The starting design is a 118-residue nanobody directed against a DUF6194 domain-containing protein from Bacteroidota. All structures and binding effects described here are computed rather than measured, and may be mistaken.

Target sequence: MKIEEIKNYLLQNFDNLQLAEAENDLFFMHKKNDKLPFATLITKDNEYDAVSNLNREGFFRLNFPVDKDTFESLFKELPTGKKLEAFMHIGIDFTKEDTLMPHPTYGSMNWVCIVNPSRKTFETLIVKHLKQSYQKIN

Starting nanobody: QGQLVESGGGLVQPGGSLRLSCADAGDTFDTNAMAWYRQAPGKERELVARIIFRNLITYADFVKGRFTISRDNAKSTLYLQMNSLKPEDTAMYYCARGDGPSADFAYWGQGTRVTVSA

In silico complex, binder last:
């Protein structure tokens, strides 16, 4: 999918979202619960996060939180907590496309990410988790 | 958790400038949400500026364009550059830090006083 298709889907299908932008990053903020983004779309590497090699034409990463039970179910074979943080430095290929992964920085807080999701993966997997996460903040 | 220590407050005339600093000894400075709040006498504490999720900055409507929040991760220090100061900016200014990337500020400094008067 193209980044604009995902951007438009989020704004059209979830009430009370507003878009904020910083340094080409897109932040989808809930108007009534703006302490943390509902989701983010990033298109470039920066000094804090360069593991996905996003400085290529048409590349982006979708990031969003899930609940703890969902995170653990998605990543049953990964370490948890502080052990996950150590494993992520040596055991996960964050450049892999169309694959749901722990977030490289906020995975210990149940954030997940996906580089350039396919339409099939987005519609059959990602939308379900976005809707569940939206219900928790709404 | 480390203590937040503000500095840089003082007496300044209208139209003047100050730079507030907040030193943070925490291990995770660059991943935590950080903010400046202020409290004038007889008023509630109010947001001045915040950084969440590393780089998303929000300013209160009353300070947008005059103040700039920034941070230096190598020095674990948060800044507030305050320009074009007005008497109504007179307050105690507090540094705040979240326990993560969220704007749920759990840790507070003791504040630095800013007085703007002729």
């Amino acid at each position: 999918m193209k980044i604009e298709e995902i951007k438009n889907y989020l704004l059209q299908n979830f009430d009370n979202l507003q878009l904020a932008e910083a340094e080409n990053d897109l932040f989808f903020m809930h108007k009534k619960n703006d302490k943390l983004p509902f989701a983010t779309l990033i298109t470039k590497d920066n000094e804090y996060d360069a593991v996905s090699n996003l400085n290529r034409e048409g590349f982006f990463r979708l990031n969003f939180p899930v609940d703890k039970d969902t995170f653990e179910s998605l990543f049953k074979e990964l370490p948890t907590g502080k052990k996950l943080e150590a494993f992520m430095h040596i055991g996960i290929d964050f450049t892999k496309e169309d694959t749901l992964m722990p977030h490289p920085t906020y995975g210990s807080m149940n954030w997940v990410c996906i580089v350039n999701p396919s339409r099939k993966t987005f519609e059959t997997l990602i939308v379900k988790h976005l809707k569940q996460s939206y219900q928790k903040i709404n | 958790q480390g203590q937040l220590v503000e500095s840089g407050g003082g007496l300044v005339q209208p139209g003047g400038s100050l730079r507030l600093s907040c030193a943070d000894a925490g291990d995770t400075f660059d991943t935590n949400a950080m903010a400046w709040y202020r409290q004038a006498p007889g008023k509630e504490r109010e947001l001045v500026a915040r950084i969440i999720f590393r780089n998303l900055i929000t300013y209160a409507d009353f300070v947008k364009g005059r103040f700039t929040i920034s941070r230096d991760n190598a020095k674990s220090t948060l800044y507030l550059q305050m320009n074009s100061l007005k008497p109504e900016d007179t307050a105690m200014y507090y540094c705040a830090r979240g326990d993560g990337p969220s704007a749920d500020f759990a840790y507070w400094g003791q504040g630095t006083r800013v007085t703007v008067s002729a």

Numbering runs sequentially along each chain, not by an antibody scheme. The nanobody sits on the target mainly through CDR2 and CDR3. In CDR2, Phe53 lies against target Phe27, Leu36, Pro37, Thr40, Tyr106 and Trp111, Leu56 covers target Phe27 and Met29, and Arg50 pairs with target Asp34. In CDR3, Pro101 rests on target Leu36, Tyr106 and Met109, while the next three residues engage target Lys35.

## Mutant 1: position 53

Changing phenylalanine 53 to asparagine in CDR2 is predicted to be severely damaging. The ring occupies a largely hydrophobic patch, and with asparagine the nanobody cannot be placed reliably. A small polar amide probably makes a poor partner for this surface.

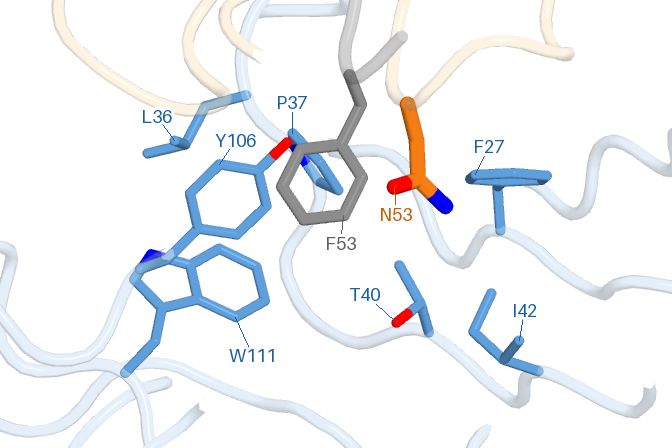
Phenylalanine 53 to asparagine, with the old side chain in gray, the new in orange, and target residues including Phe27, Pro37 and Tyr106 in blue. Dashes in these pictures mark polar contacts in a single prediction; only those that persist from model to model count as bonds in the text.

## Mutant 2: positions 30 and 104

Combining aspartate 30 to arginine in CDR1 with aspartate 104 to glutamine in CDR3 is predicted to be advantageous, and this mutant becomes the parent. Asp30 has no stable partner, whereas Arg30 lies against target Tyr48 and forms a salt bridge with target Glu85. Gln104 still touches target Lys35 but gives up the salt bridge. Charge matching near Glu85 may help, though this comparison cannot separate the mutations.

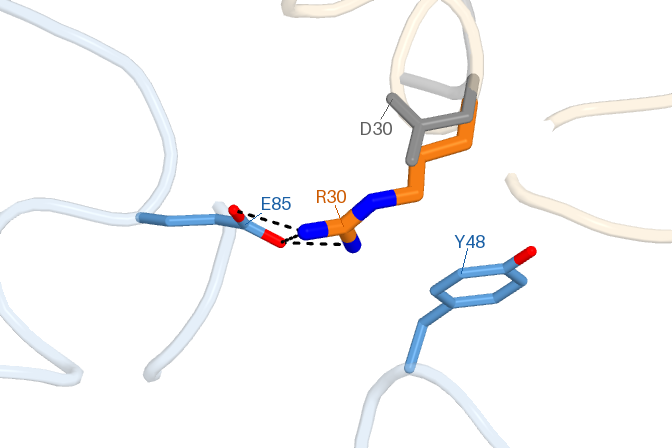
Aspartate 30 to arginine, beside target Tyr48 and Glu85.

## Mutant 3: position 31

With threonine 31 to tyrosine in CDR1, the nanobody outperforms the parent in silico, and the mutation is kept. Tyr31 retains the contacts with target Thr105 and Tyr106, extends to target Leu84 and Glu85, and hydrogen-bonds to that glutamate. A long ring with a polar tip seems to suit this mixed surface.

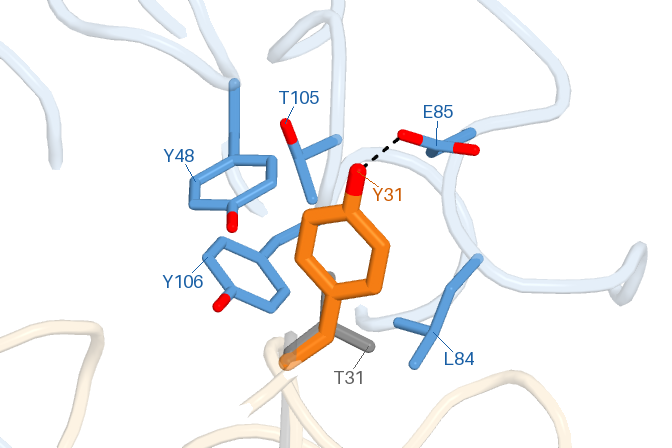
Threonine 31 to tyrosine, with target Leu84, Glu85, Thr105 and Tyr106.

## Mutant 4: position 56

Leucine 56 to isoleucine in CDR2 is predicted to be strongly deleterious. Isoleucine keeps target Phe27 but loses Met29, and nearby binder residues 52, 54 and 55 also lose interactions. Branching next to the backbone may unsettle the loop, even though size and hydrophobicity hardly change.

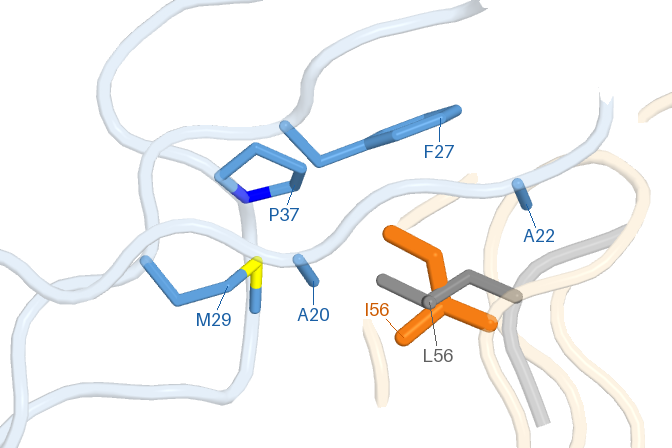
Leucine 56 to isoleucine, near target Phe27 and Met29.

## Mutant 5: position 54

The mutant carrying arginine 54 to valine in CDR2 is predicted to bind worse. In the parent, arginine forms salt bridges with target Glu23 and Asp25 and touches Asn46 and Tyr48. Valine keeps only Tyr48, presumably lacking both the reach and the charge for the acidic residues.

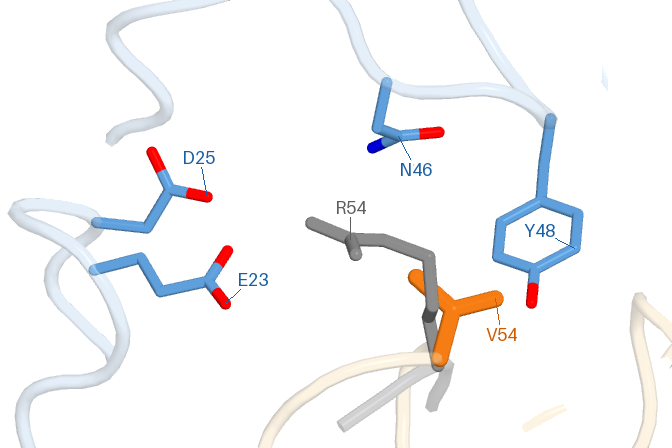
Arginine 54 to valine, with target Glu23, Asp25, Asn46 and Tyr48.

## Mutant 6: position 52

Isoleucine 52 to tryptophan in CDR2 is predicted to be beneficial and is carried forward. Isoleucine touches target Pro37; tryptophan instead meets target Met29 and hydrogen-bonds to the backbone of target Lys35. The indole offers both a broad face and an NH donor, which may outweigh losses elsewhere, including the salt bridge from binder Arg30.

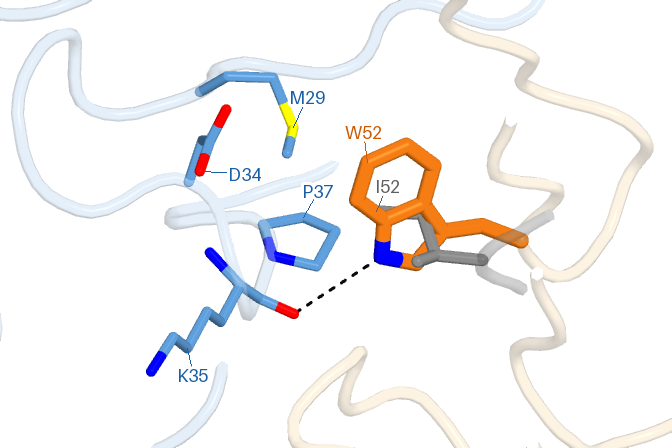
Isoleucine 52 to tryptophan, among target Met29, Asp34, Lys35 and Pro37.

## Mutant 7: position 56

Leucine 56 to tryptophan underperforms the new parent in silico. Both side chains contact target Ala20, Ala22, Phe27 and Met29, so the extra bulk reaches no new partner. Binder Trp52 loses its hydrogen bond, possibly through crowding, although polar contacts return elsewhere.

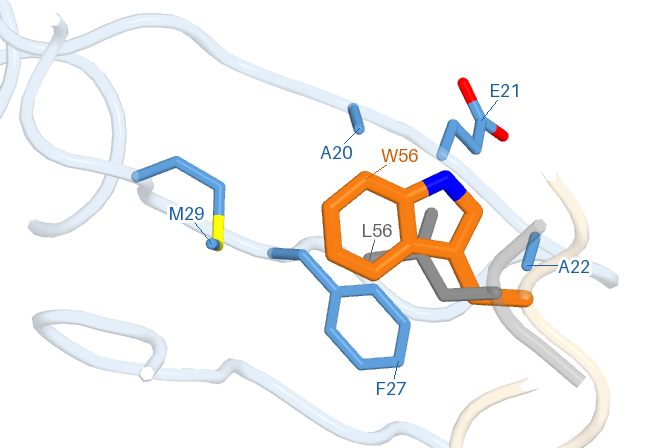
Leucine 56 to tryptophan, with target Ala20, Ala22, Phe27 and Met29.

## Mutant 8: positions 50 and 102

Together, arginine 50 to asparagine in CDR2 and serine 102 to aspartate in CDR3 are predicted to be damaging. The salt bridge from position 50 to target Asp34 disappears, while either residue at 102 only grazes target Lys35 and Leu36. The lost charge pair is a plausible cause, but neither mutation is tested alone.

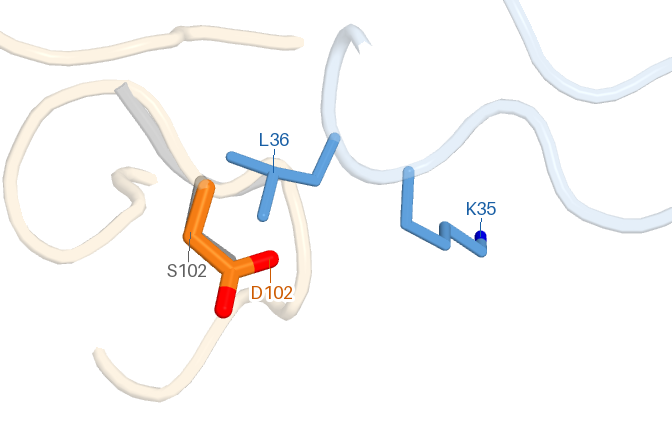
Serine 102 to aspartate, next to target Lys35 and Leu36.

## Mutant 9: position 30

Reverting arginine 30 to aspartate gives a nanobody predicted to bind much worse. Arginine rests on target Tyr48 in this parent, and the mutant has no dependable binding geometry. Because the parent lacks the salt bridge to target Glu85, lost packing or repulsion from that glutamate is the likelier explanation.

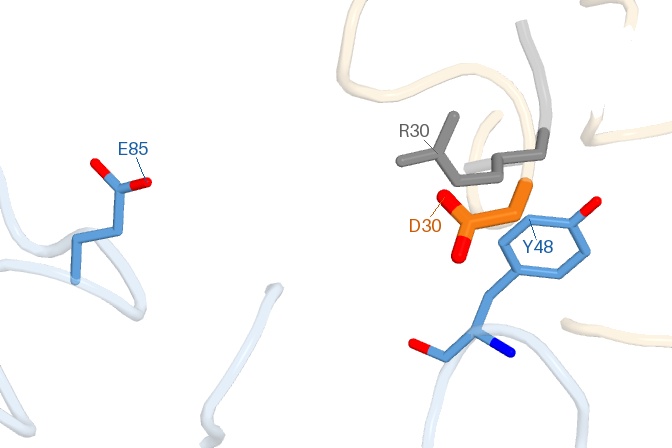
Arginine 30 to aspartate, near target Tyr48 and Glu85.

## Mutant 10: position 54

Arginine 54 to methionine is predicted to be highly deleterious. Arginine now forms salt bridges with target Asp25 and Asp49 and a hydrogen bond to the backbone of target Lys44. Methionine yields no well-defined complex, suggesting that a long, flexible chain is insufficient without the charged tip.

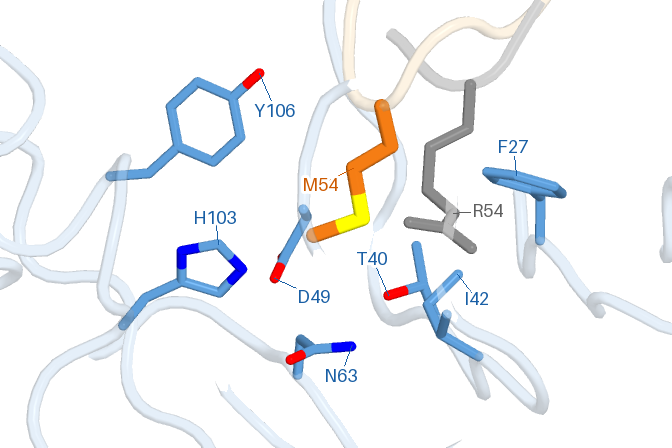
Arginine 54 to methionine, with target residues including Phe27, Ile42 and Asp49.

## Mutant 11: positions 31 and 101

Pairing tyrosine 31 to isoleucine with proline 101 to asparagine makes the nanobody underperform heavily in silico. The tyrosine spans target Tyr48, Leu84, Glu85, Thr105 and Tyr106, and the proline meets target Leu36, Tyr106 and Trp111. With both replaced, the placement is uncertain, and the loss cannot be assigned to either mutation.

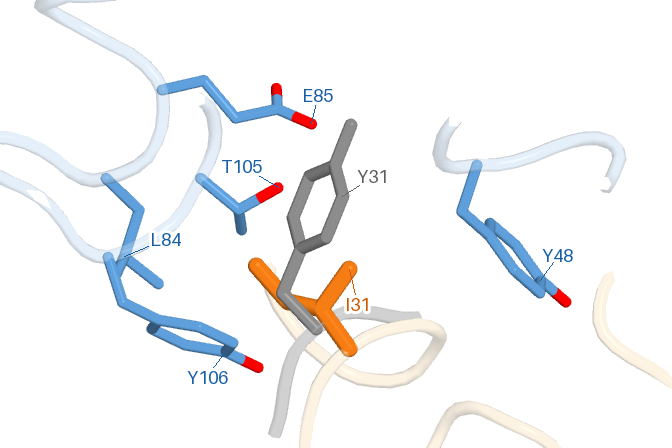
Tyrosine 31 to isoleucine, among target Tyr48, Leu84, Glu85 and Tyr106.

## Mutant 12: position 101

Proline 101 to leucine in CDR3 is predicted to be deleterious. Leucine keeps target Tyr106 and Trp111 and trades Leu36 for Met109. Binder Trp52 loses its hydrogen bond and Phe53 some of its packing, so the compact proline may help CDR2 settle alongside it.

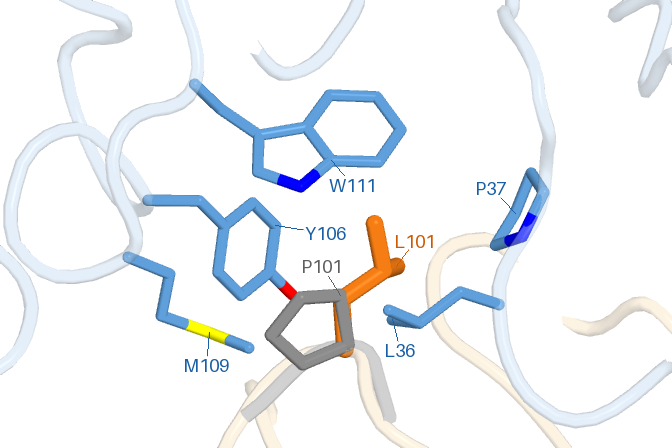
Proline 101 to leucine, with target Leu36, Tyr106, Met109 and Trp111.

## Mutant 13: position 53

Phenylalanine 53 to valine is predicted to be neutral, and the parent is retained. The ring contacts target Phe27, Pro37, Thr40 and Tyr106, whereas valine only brushes Phe27 and Tyr106. The contacts do not explain this tolerance. Given the asparagine result in the starting design, nonpolar character may matter more than size.

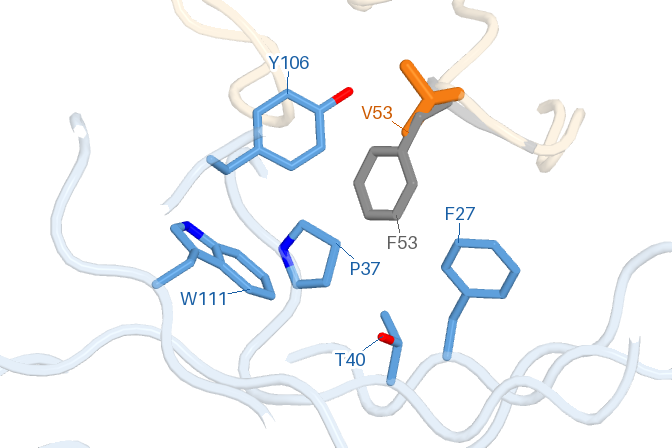
Phenylalanine 53 to valine, beside target Phe27, Pro37, Thr40 and Tyr106.

## Mutant 14: position 104

After a change of glutamine 104 to tyrosine, the nanobody is predicted to bind worse. Glutamine lies against target Lys35, but tyrosine hardly engages it, and binder Trp52 loses its bond to the same lysine's backbone. A rigid ring may follow this residue less well than a flexible chain.

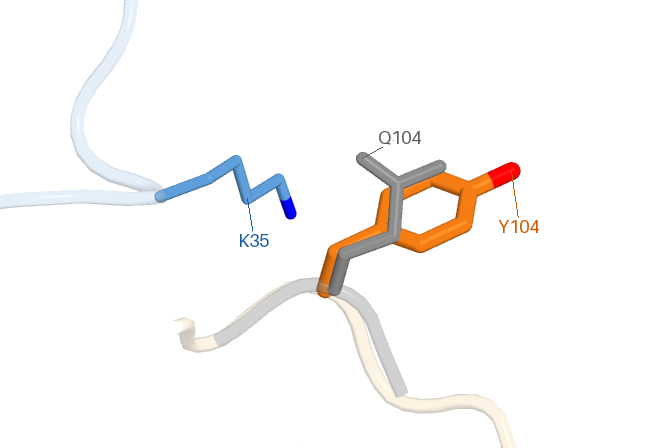
Glutamine 104 to tyrosine, next to target Lys35.

## Mutant 15: position 54

Arginine 54 to leucine is predicted to be very damaging. Leucine cannot reproduce the salt bridges to target Asp25 and Asp49, and no reliable arrangement of the complex emerges. As with valine and methionine, a nonpolar side chain appears mismatched to this acidic region.

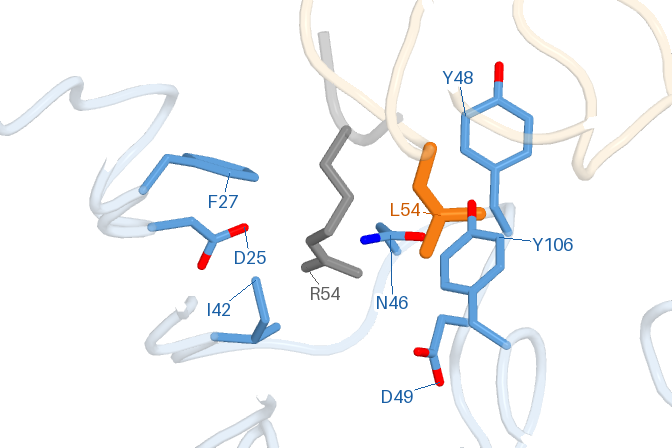
Arginine 54 to leucine, with target Asp25, Ile42, Asn46 and Asp49.

## Mutant 16: position 31

In silico, tyrosine 31 to serine underperforms by a wide margin. The backbone hydrogen bond to target Tyr106 survives, but the ring's packing and the bond to target Glu85 vanish, and binder Thr28 and Trp52 also lose contacts. A hydroxyl on a short side chain apparently cannot stand in for tyrosine.

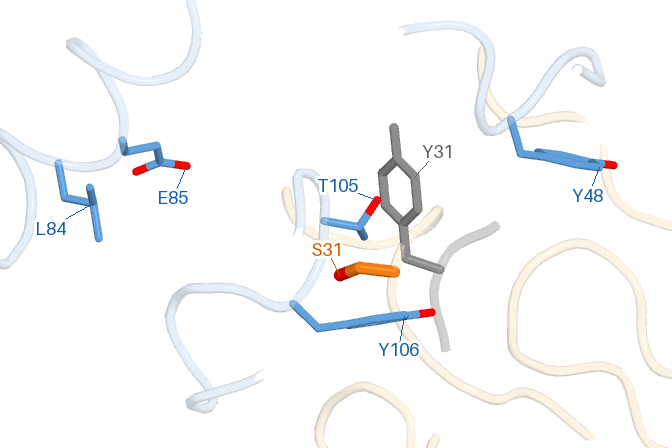
Tyrosine 31 to serine, near target Tyr48, Leu84, Glu85 and Tyr106.

## Mutant 17: position 101

The proline 101 to methionine mutant is predicted to bind worse. Methionine keeps all of proline's partners and adds target Pro37, yet binder Trp52 loses its hydrogen bond and Phe53 leaves target Thr40. As with leucine, a larger residue here may disturb CDR2.

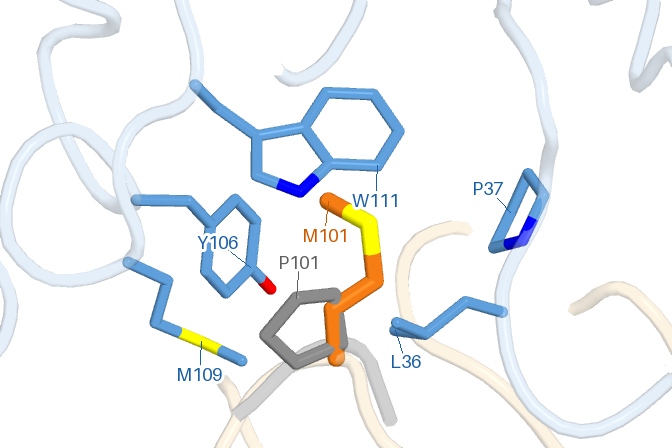
Proline 101 to methionine, among target Leu36, Pro37, Tyr106 and Trp111.

## Mutant 18: position 99

Aspartate 99 to valine in CDR3 is predicted to be damaging. Valine turns a marginal contact with target Met109 into a firmer one, but binder Trp52 loses its hydrogen bond and Leu56 separates from target Met29. The local gain seems too small to offset the cost in CDR2.

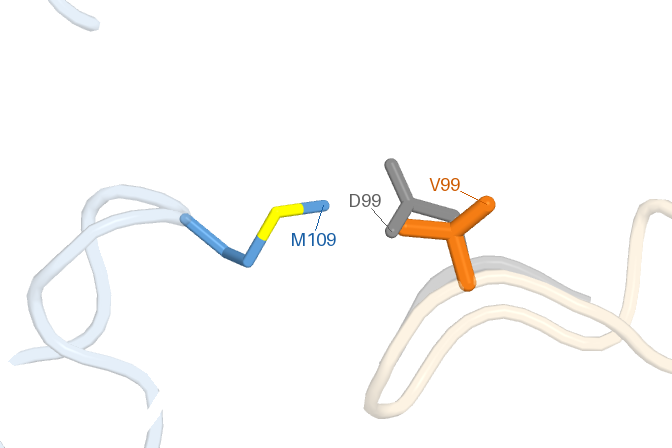
Aspartate 99 to valine, beside target Met109.

## The final design and what the target favors

Mutant 6 is the best of the series and is predicted to bind far better than the start, in a confidently modelled complex. It carries aspartate 30 to arginine, threonine 31 to tyrosine, isoleucine 52 to tryptophan and aspartate 104 to glutamine.

Final nanobody: QGQLVESGGGLVQPGGSLRLSCADAGDTFRYNAMAWYRQAPGKERELVARIWFRNLITYADFVKGRFTISRDNAKSTLYLQMNSLKPEDTAMYYCARGDGPSAQFAYWGQGTRVTVSA

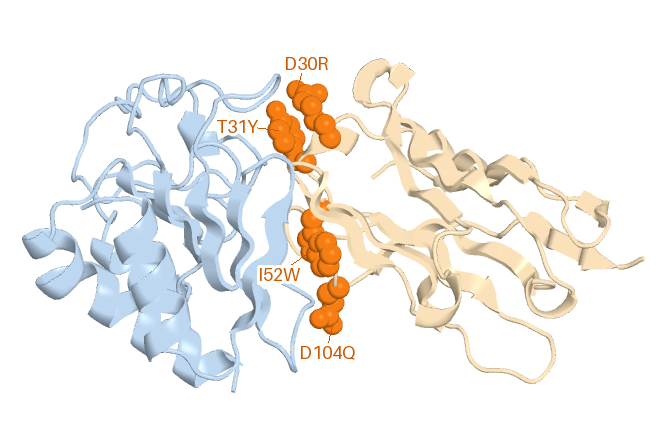
The final complex, with the target in pale blue, the nanobody in pale orange and side chains that differ from the start as orange spheres.

The predictions favor an interface carried by CDR1 and CDR2, with positive charges facing the target's acidic residues and aromatic side chains that both pack and donate hydrogen bonds. In CDR1, that means arginine at 30 and tyrosine at 31, near target Tyr48 and Glu85. In CDR2, it means tryptophan at 52 for target Met29 and the Lys35 backbone, arginine at 54 for target Asp25 and Asp49, and leucine at 56 over target Phe27 and Met29. Position 53 accepts nonpolar phenylalanine or valine, and Arg50 is probably worth keeping opposite target Asp34. In CDR3, proline is preferred at 101, aspartate over valine at 99, and glutamine over tyrosine at 104.

The predictions disfavor aspartate at 30, serine at 31, asparagine at 53, nonpolar residues at 54, isoleucine or tryptophan at 56, and longer hydrophobic chains at 101. They also caution against gaining local packing at the expense of Trp52's hydrogen bond, whose loss repeatedly accompanies weaker predicted binding.